# Minibinder edits against an Alcanivorax NEW3 domain-containing protein

Target, a NEW3 domain-containing protein from Alcanivorax: MAKSGSEVRKLFVTLSQTGTPLPGNEAPVSEGLSLAVRFLVNDRPINPVSLTQGQDFTAQVTVTNTGSRLLEDVALTQILPSGWQLTSSRLDGSASNNEKVTYQDLRDDRVMHYFDLKPGSNNALTLSVDLNASFAGRFYLPAWTVEAMYDGRRQARSKGQWVEVKK

Starting binder: GREEYERIAADYRERLEALIRRYGTPPSLAEVMLGLVPMQAEKAYRRGLSLREAAERLGAFLRLMRRIMERMAAQ

Structure prediction before any mutation:
Amino acid sequence: MAKSGSEVRKLFVTLSQTGTPLPGNEAPVSEGLSLAVRFLVNDRPINPVSLTQGQDFTAQVTVTNTGSRLLEDVALTQILPSGWQLTSSRLDGSASNNEKVTYQDLRDDRVMHYFDLKPGSNNALTLSVDLNASFAGRFYLPAWTVEAMYDGRRQARSKGQWVEVKK
Amino acid sequence: GREEYERIAADYRERLEALIRRYGTPPSLAEVMLGLVPMQAEKAYRRGLSLREAAERLGAFLRLMRRIMERMAAQ
Repeated sequence: MAKSGSEVRKLFVTLSQTGTPLPGNEAPVSEGLSLAVRFLVNDRPINPVSLTQGQDFTAQVTVTNTGSRLLEDVALTQILPSGWQLTSSRLDGSASNNEKVTYQDLRDDRVMHYFDLKPGSNNALTLSVDLNASFAGRFYLPAWTVEAMYDGRRQARSKGQWVEVKK
Repeated sequence: GREEYERIAADYRERLEALIRRYGTPPSLAEVMLGLVPMQAEKAYRRGLSLREAAERLGAFLRLMRRIMERMAAQ
């Protein structure tokens, strides 16, 4: 009775290639890692489901090792919907306790962070990316994922969602 | 010693380069990923892992990089 989960994952990948993913295809996951996503305007939480064209906002991501052991070699990947532009990114002070390597795509729609992560909320890594709702339309925001190298069971994903930028 | 770990790293670097070509990974991401290979080997060496354990670590690293490349290519 092995492997039912891998068949489900393959189906989700296939559907994402059609350009209009079905609702719920990217369900949230949290196993040994947690991933919290907040969107902020002037430091206040907002729901990004509908934004006015030209709106500046921030996506704040917090990754926590919810286990009891150091996780070496954790990767966080973020892919932005086509209507948003990345303007900058930064680490908050808690990240100084962990080794970190960051990649940002020159097209400004993909970000990878690679880091070690000590257990506990005291060692949580918080990253902020500053964004602009630049192009009007309806776009899919894919799930953002964090996963550990050693143990594929140590993972977390946000929920994917449709977002709109209104003129 | 260290030379054996460096040989394992070189082998896994070649495998990663093949994956990069397969997925068409952007050069700037590829540079970061390739730079992480010697870091993995150095960690294995410093922690006293056997050569088998070091190869397993590099294999796990490759699987993680492949998942990331697949995810990014699908978007």

All structures and outcomes here were computed, and none was measured in an assay.

## Helix 3 and positions away from the interface

The predicted affinity of Ile68Met + Arg71Gln fell far below that of the starting binder, which remained the incumbent. Both edits lay in helix 3. Binder Ile68 had only grazed target Ala75, Thr77, Met112 and Glu147, while Arg71 had hydrogen-bonded to target Thr145 and formed a salt bridge with Glu147. The mutant could not be placed reliably on the target. Glutamine cannot supply the charge for that bridge, a plausible cost, although the edits were not separated.

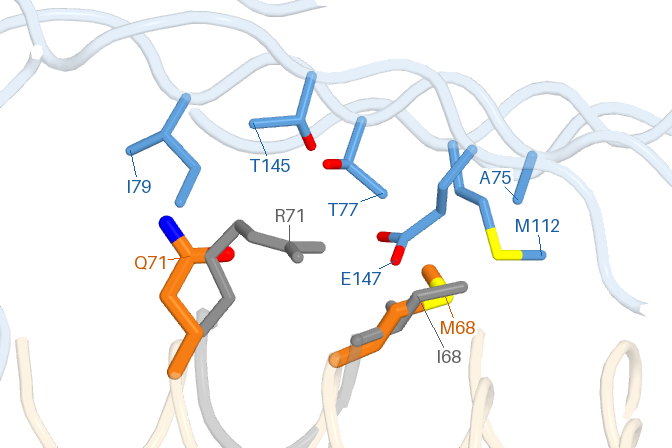
Arg71Gln + Ile68Met laid onto the earlier pose near target Thr77, Met112, Thr145 and Glu147, with old side chains gray, new ones orange and target residues blue. Here and below, any dashes link polar atoms that lie close in one sampled model; a bond that most other predictions lack is treated as absent in the text.

With Asp11Phe + Leu49Glu, the modelled grip on the target neither tightened nor loosened, and the incumbent stayed. Binder position 11 in helix 1 and position 49 in a loop had no lasting target contact before or after, which probably explained why such different chemistry was tolerated. Elsewhere, binder Arg57 lost touch with target Met149 at no evident cost.

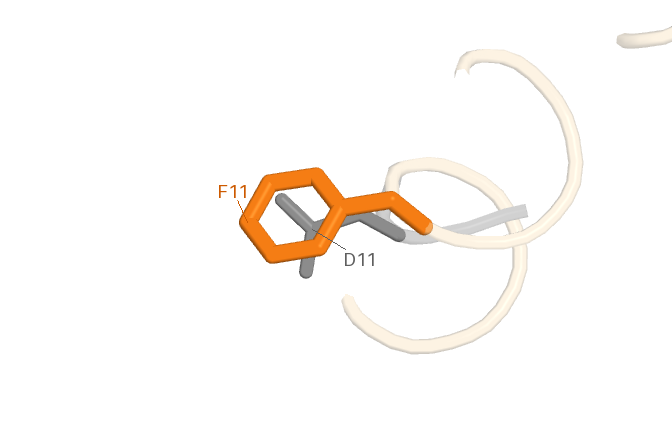
Asp11Phe, with no target residue close enough to be drawn.

Met72Phe was predicted to enhance affinity and became the incumbent. Near the end of helix 3, binder Met72 had rested against target Thr77, Ile79 and Arg110, with a backbone hydrogen bond to Arg110. Phenylalanine kept all of this and also reached target Met112, suggesting that a broad, rigid ring covered this surface better than a flexible chain. Binder Ser28 also gained a hydrogen bond to target Tyr103.

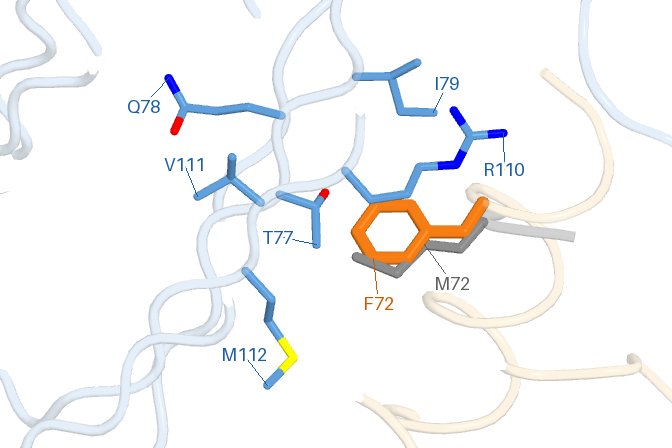
Met72Phe beside target Thr77, Ile79, Arg110 and Met112.

## Salt bridges and nonpolar contacts along helices 2 and 3

With Arg47Tyr + Ala60Met + Arg67Phe, binding was expected to drop far below the incumbent's, and the edits were discarded. Binder Arg47 had paired with target Glu72 and binder Arg67 with target Glu147, while the small Ala60 had sat against target Tyr150. No dependable complex emerged for the mutant. Aromatic rings could not replace the salt bridges, and methionine may have crowded Tyr150, but the share of each edit was unknown.

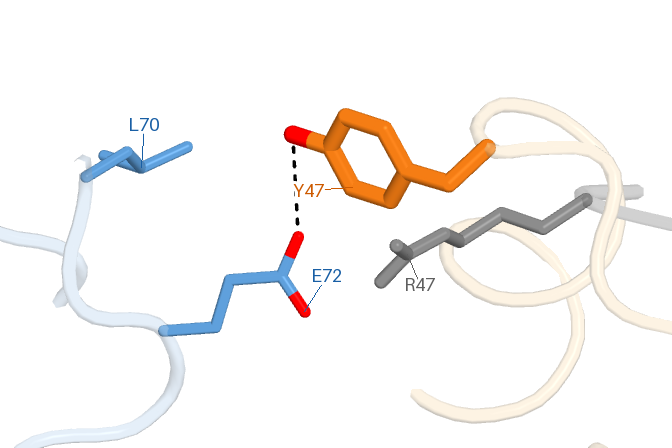
Arg47Tyr near target Leu70 and Glu72.

Computed affinity diminished sharply for Leu29Trp + Met39Tyr, so the incumbent held. In helix 2, binder Leu29 had lain against target Tyr103 and Met112, whereas tryptophan met Arg110 instead. Position 39 exchanged target Glu99 for Val101 and Tyr114. Binder Arg71 gained a hydrogen bond to target Thr145, but the Ser28 bond to target Tyr103 disappeared, as did the contacts of binder Gln40 with target Met149 and binder Ile68 with target Met112. The larger rings may have disturbed a surface that already fitted closely.

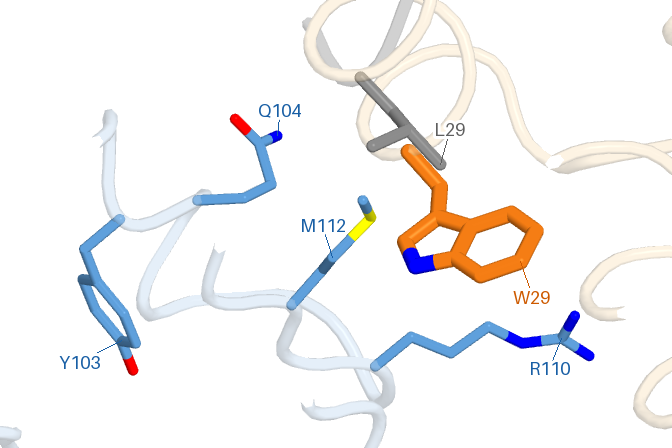
Leu29Trp among target Tyr103, Gln104, Arg110 and Met112.

The predicted grip of Leu36Val + Arg47Asn was much looser than the incumbent's, and neither edit was kept. Valine still touched target Tyr114, as binder Leu36 had, but the short, neutral Asn47 lost the salt bridge to target Glu72. Binder Arg57 also lost its bridge to target Asp73, and binder Phe72 its contact with target Met112. Weaker pairing with the acidic Glu72–Asp73 loop was a likely cause, though valine, which is shorter and less suited to helices, may have contributed.

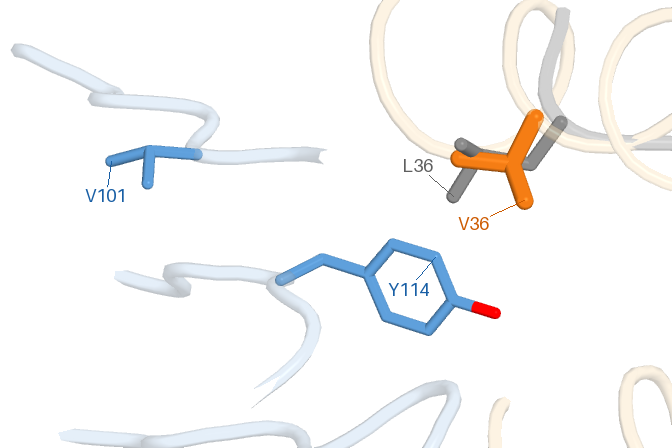
Leu36Val beside target Val101 and Tyr114.

Lys43Asn + Leu64Gln was computed to be strongly affinity-reducing and was set aside. Binder Lys43 in helix 2 had bridged to target Asp73, Glu99 and Asp116, and Leu64 in helix 3 had nestled against target Ala75, Glu147 and Met149. The mutant had no trustworthy bound position. One edit removed a positive charge from an acidic cluster and the other made a nonpolar contact polar, so either could have been responsible.

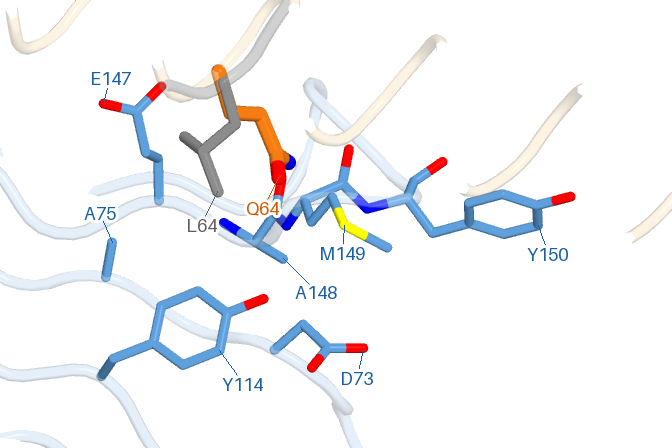
Leu64Gln laid onto the earlier pose, near target Ala75, Tyr114, Glu147 and Met149.

## From the start of helix 2 to the C terminus

Binding was expected to increase with Ser28Arg + Met39Gln + Ala74Gln, and all three edits passed into the new incumbent. At the start of helix 2, Arg28 gave up serine's hydrogen bond to target Tyr103, stayed against that ring and formed a salt bridge with target Asp105, despite the like charge of target Arg107 nearby. Gln39 dropped methionine's contact with target Glu99, and position 74 remained clear of the target. Binder Ala60 gained a contact with target Met149 as binder Gln40 lost it. The new bridge was the most obvious explanation, but Ser28Arg was never tried alone.

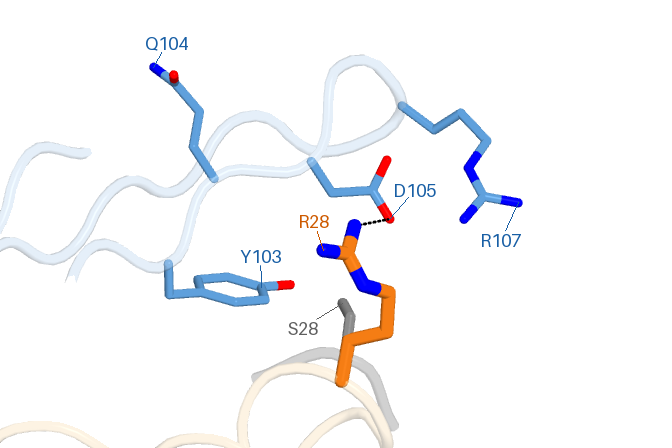
Ser28Arg near target Tyr103, Gln104, Asp105 and Arg107.

For Leu29Phe + Ala60Ser + Leu64His, predicted affinity declined steeply, leaving the incumbent in place. Phe29 lost leucine's hold on target Tyr103 and Met112. Ser60 kept target Tyr150 but lost Met149, and His64 kept Met149 but lost Ala75 and Glu147. The binder shifted on the target, making some new contacts while its Leu36 left target Val101 and its Arg57 lost the hydrogen bond to target Tyr150. As with tryptophan, a ring at position 29 failed to reproduce leucine's contacts, although the shift could not be traced to one edit.

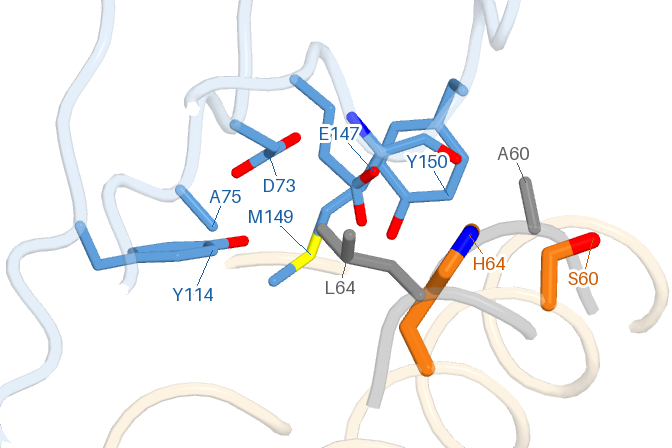
Leu64His + Ala60Ser near target Ala75, Glu147, Met149 and Tyr150.

The modelled grip loosened greatly with Lys43Met + Arg71Lys + Gln75Leu, and the mutant was dropped. In the incumbent, binder Lys43 had paired with target Asp73 and Glu99. Binder Arg71 had lain against target Thr145, hydrogen-bonded to Thr77 and bridged to Glu147, and the terminal Gln75 had touched target Ile79. The mutant's placement was too uncertain to read contacts from. Methionine removed the charge at position 43, while lysine kept it at 71 but lacked arginine's broad hydrogen-bonding head, and either may have mattered.

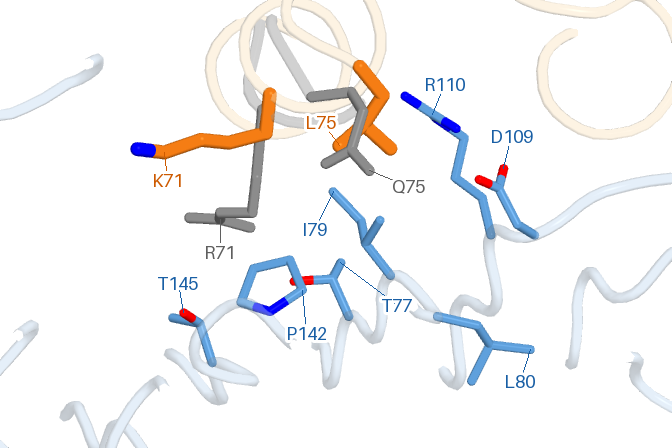
Arg71Lys + Gln75Leu laid onto the earlier pose, near target Thr77, Ile79, Arg110 and Thr145.

Leu29Gln + Gln40Glu + Phe61Trp came out as heavily affinity-reducing in the prediction and did not replace the incumbent. Binder Leu29 had covered target Tyr103 and Met112, binder Gln40 had hydrogen-bonded to target Asp73 and Tyr114, and binder Phe61 had leaned on target Tyr114 and Met149. No convincing complex was obtained. Each edit carried a possible penalty: polarity on a nonpolar patch, a negative charge beside target Asp73, and extra bulk in an occupied space.

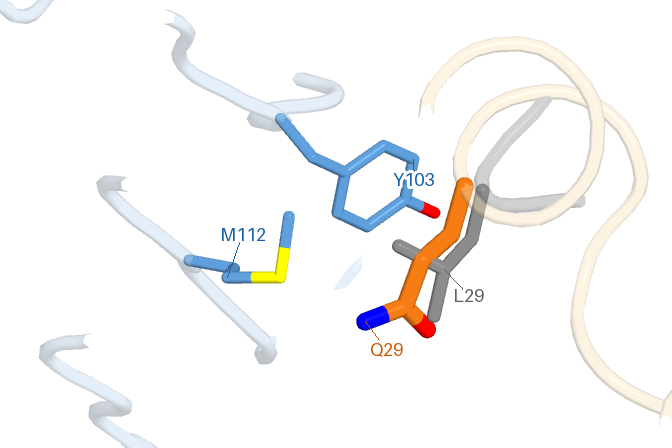
Leu29Gln laid onto the earlier pose, beside target Tyr103 and Met112.

With Leu36Met + Ile68Pro, expected binding decreased greatly, and the incumbent was retained. Binder Leu36 had contacted target Val101 and Tyr114, and binder Ile68 had contacted target Thr77 and Met112. The mutant found no reliable position on the target. Proline lacks the backbone NH that a helix needs, so distortion of helix 3 was a reasonable suspicion, though the milder methionine edit was not cleared.

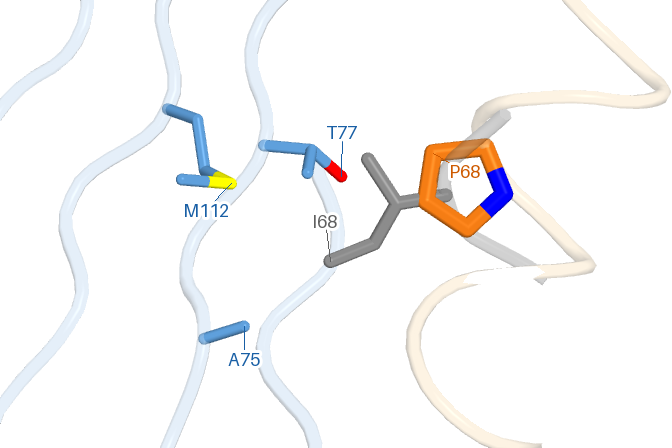
Ile68Pro laid onto the earlier pose, near target Ala75, Thr77 and Met112.

## Around target Met149 and Ile79

Leu64Ala had lower predicted affinity than the incumbent and was not adopted. Alanine still touched target Met149 but no longer reached Ala75 or Glu147. Binder Gln40 and Phe61 picked up contacts with target Tyr150, while binder Arg57 lost its hydrogen bond to that residue and binder Leu36 lost target Val101. This single edit suggested that leucine's nonpolar bulk helped seat the binder, consistent with the losses in the mutants carrying glutamine or histidine here.

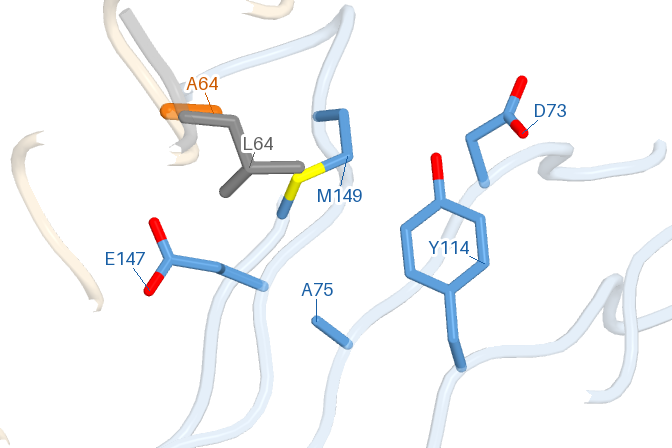
Leu64Ala near target Ala75, Tyr114, Glu147 and Met149.

Gln75Arg left the computed grip about the same, so the incumbent was unchanged. The binder's terminal glutamine had rested on target Ile79, whereas arginine only brushed target Arg110. Binder Gln74 gained a backbone hydrogen bond to that same target residue, and a contact with target Met149 passed from binder Ala60 to Gln40. The new charge had found no acidic partner, which may explain the lack of benefit.

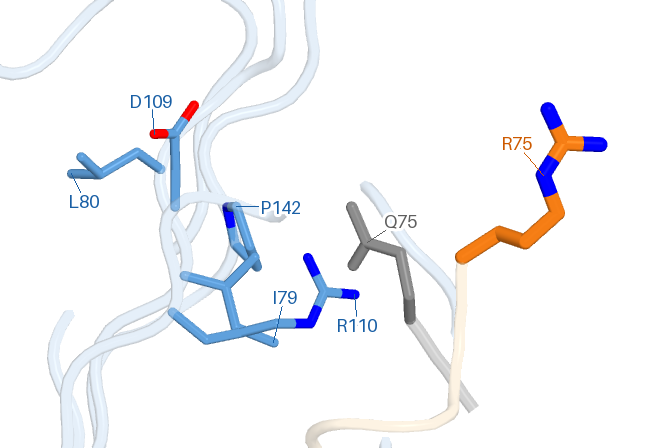
Gln75Arg near target Ile79, Asp109 and Arg110.

Tyr12Phe + Gln75Arg was modelled as affinity-enhancing and became the incumbent. This time binder Arg75 lay against target Ile79 and Asp109, formed a salt bridge with Asp109 and hydrogen-bonded to the backbone of target Leu80. Binder Pro26 also came against target Arg110. Position 12 in helix 1 had no steady contact with the target as either tyrosine or phenylalanine. Since Gln75Arg alone had been neutral, Tyr12Phe may have acted indirectly, but the contacts did not explain how.

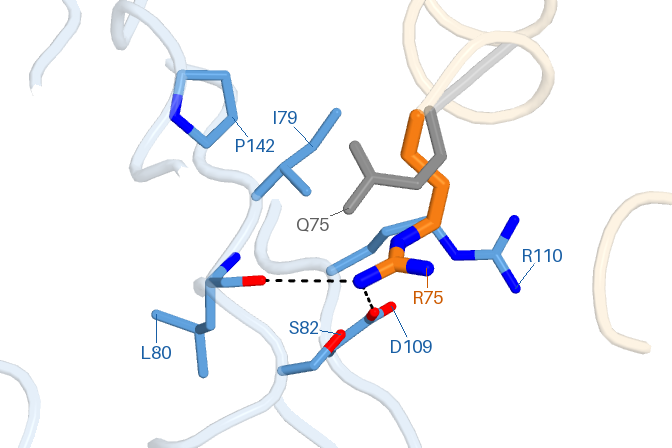
Gln75Arg among target Ile79, Leu80, Ser82, Asp109 and Arg110.

With Gln40Phe, binding was expected to fall far below the incumbent's, and the edit was rejected. Binder Gln40 had hydrogen-bonded to target Asp73 and Tyr114. Phenylalanine pressed against target Asp73 and Met149 but could not make those bonds. Binder Lys43 also lost its bridge to target Asp116, and binder Arg57 lost both its bridge to target Asp73 and its contact with Met149. The ring appeared to disrupt a polar network that the neutral amide had supported.

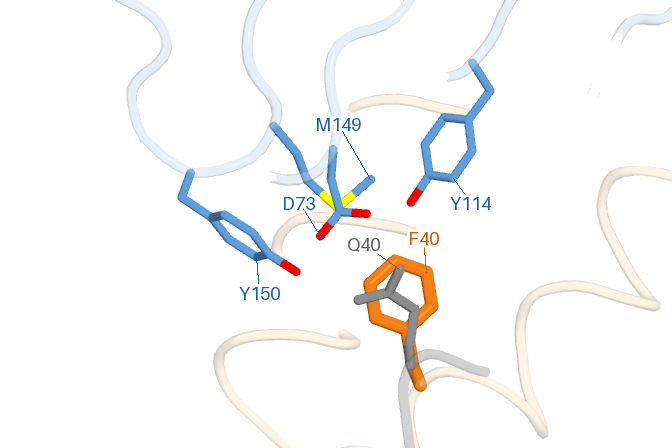
Gln40Phe among target Asp73, Tyr114, Met149 and Tyr150.

## What the target asks of a binder

The best design carried Tyr12Phe + Ser28Arg + Met39Gln + Met72Phe + Ala74Gln + Gln75Arg. Its predicted binding was far stronger than the starting binder's, and its interface was modelled with confidence.

Final binder: GREEYERIAADFRERLEALIRRYGTPPRLAEVMLGLVPQQAEKAYRRGLSLREAAERLGAFLRLMRRIMERFAQR

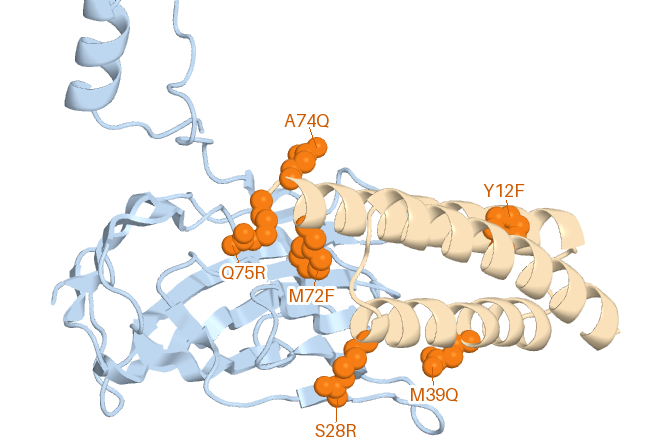
The final complex, with the target pale blue, the binder pale orange and the side chains that differ from the start shown as orange spheres.

The predictions favored close nonpolar contact along helices 2 and 3. Binder Leu29 covered target Tyr103 and Met112, Leu36 and Phe61 met target Tyr114, Leu64 filled the space by target Ala75 and Met149, and Ile68 and Phe72 lay over target Thr77. Single edits supported leucine over alanine at position 64 and phenylalanine over methionine at 72.

Around these contacts, the predictions favored positive side chains facing the target's acids: binder Lys43, Arg47 and Arg57 at target Glu72, Asp73 and Asp116, and binder Arg67 and Arg71 at target Glu147. Binder Arg28 and Arg75 extended the pattern to target Asp105 and Asp109, although both improved the prediction only alongside other edits. Position 40 was best served by glutamine, a neutral hydrogen-bonding partner for target Asp73 and Tyr114.

The predictions most clearly disfavored phenylalanine at binder position 40 and a cut to alanine at 64. On the less direct evidence of combined edits, they also argued against removing the interface's positive charges, placing rings or polar groups at 29, making 64 polar, and putting proline into helix 3.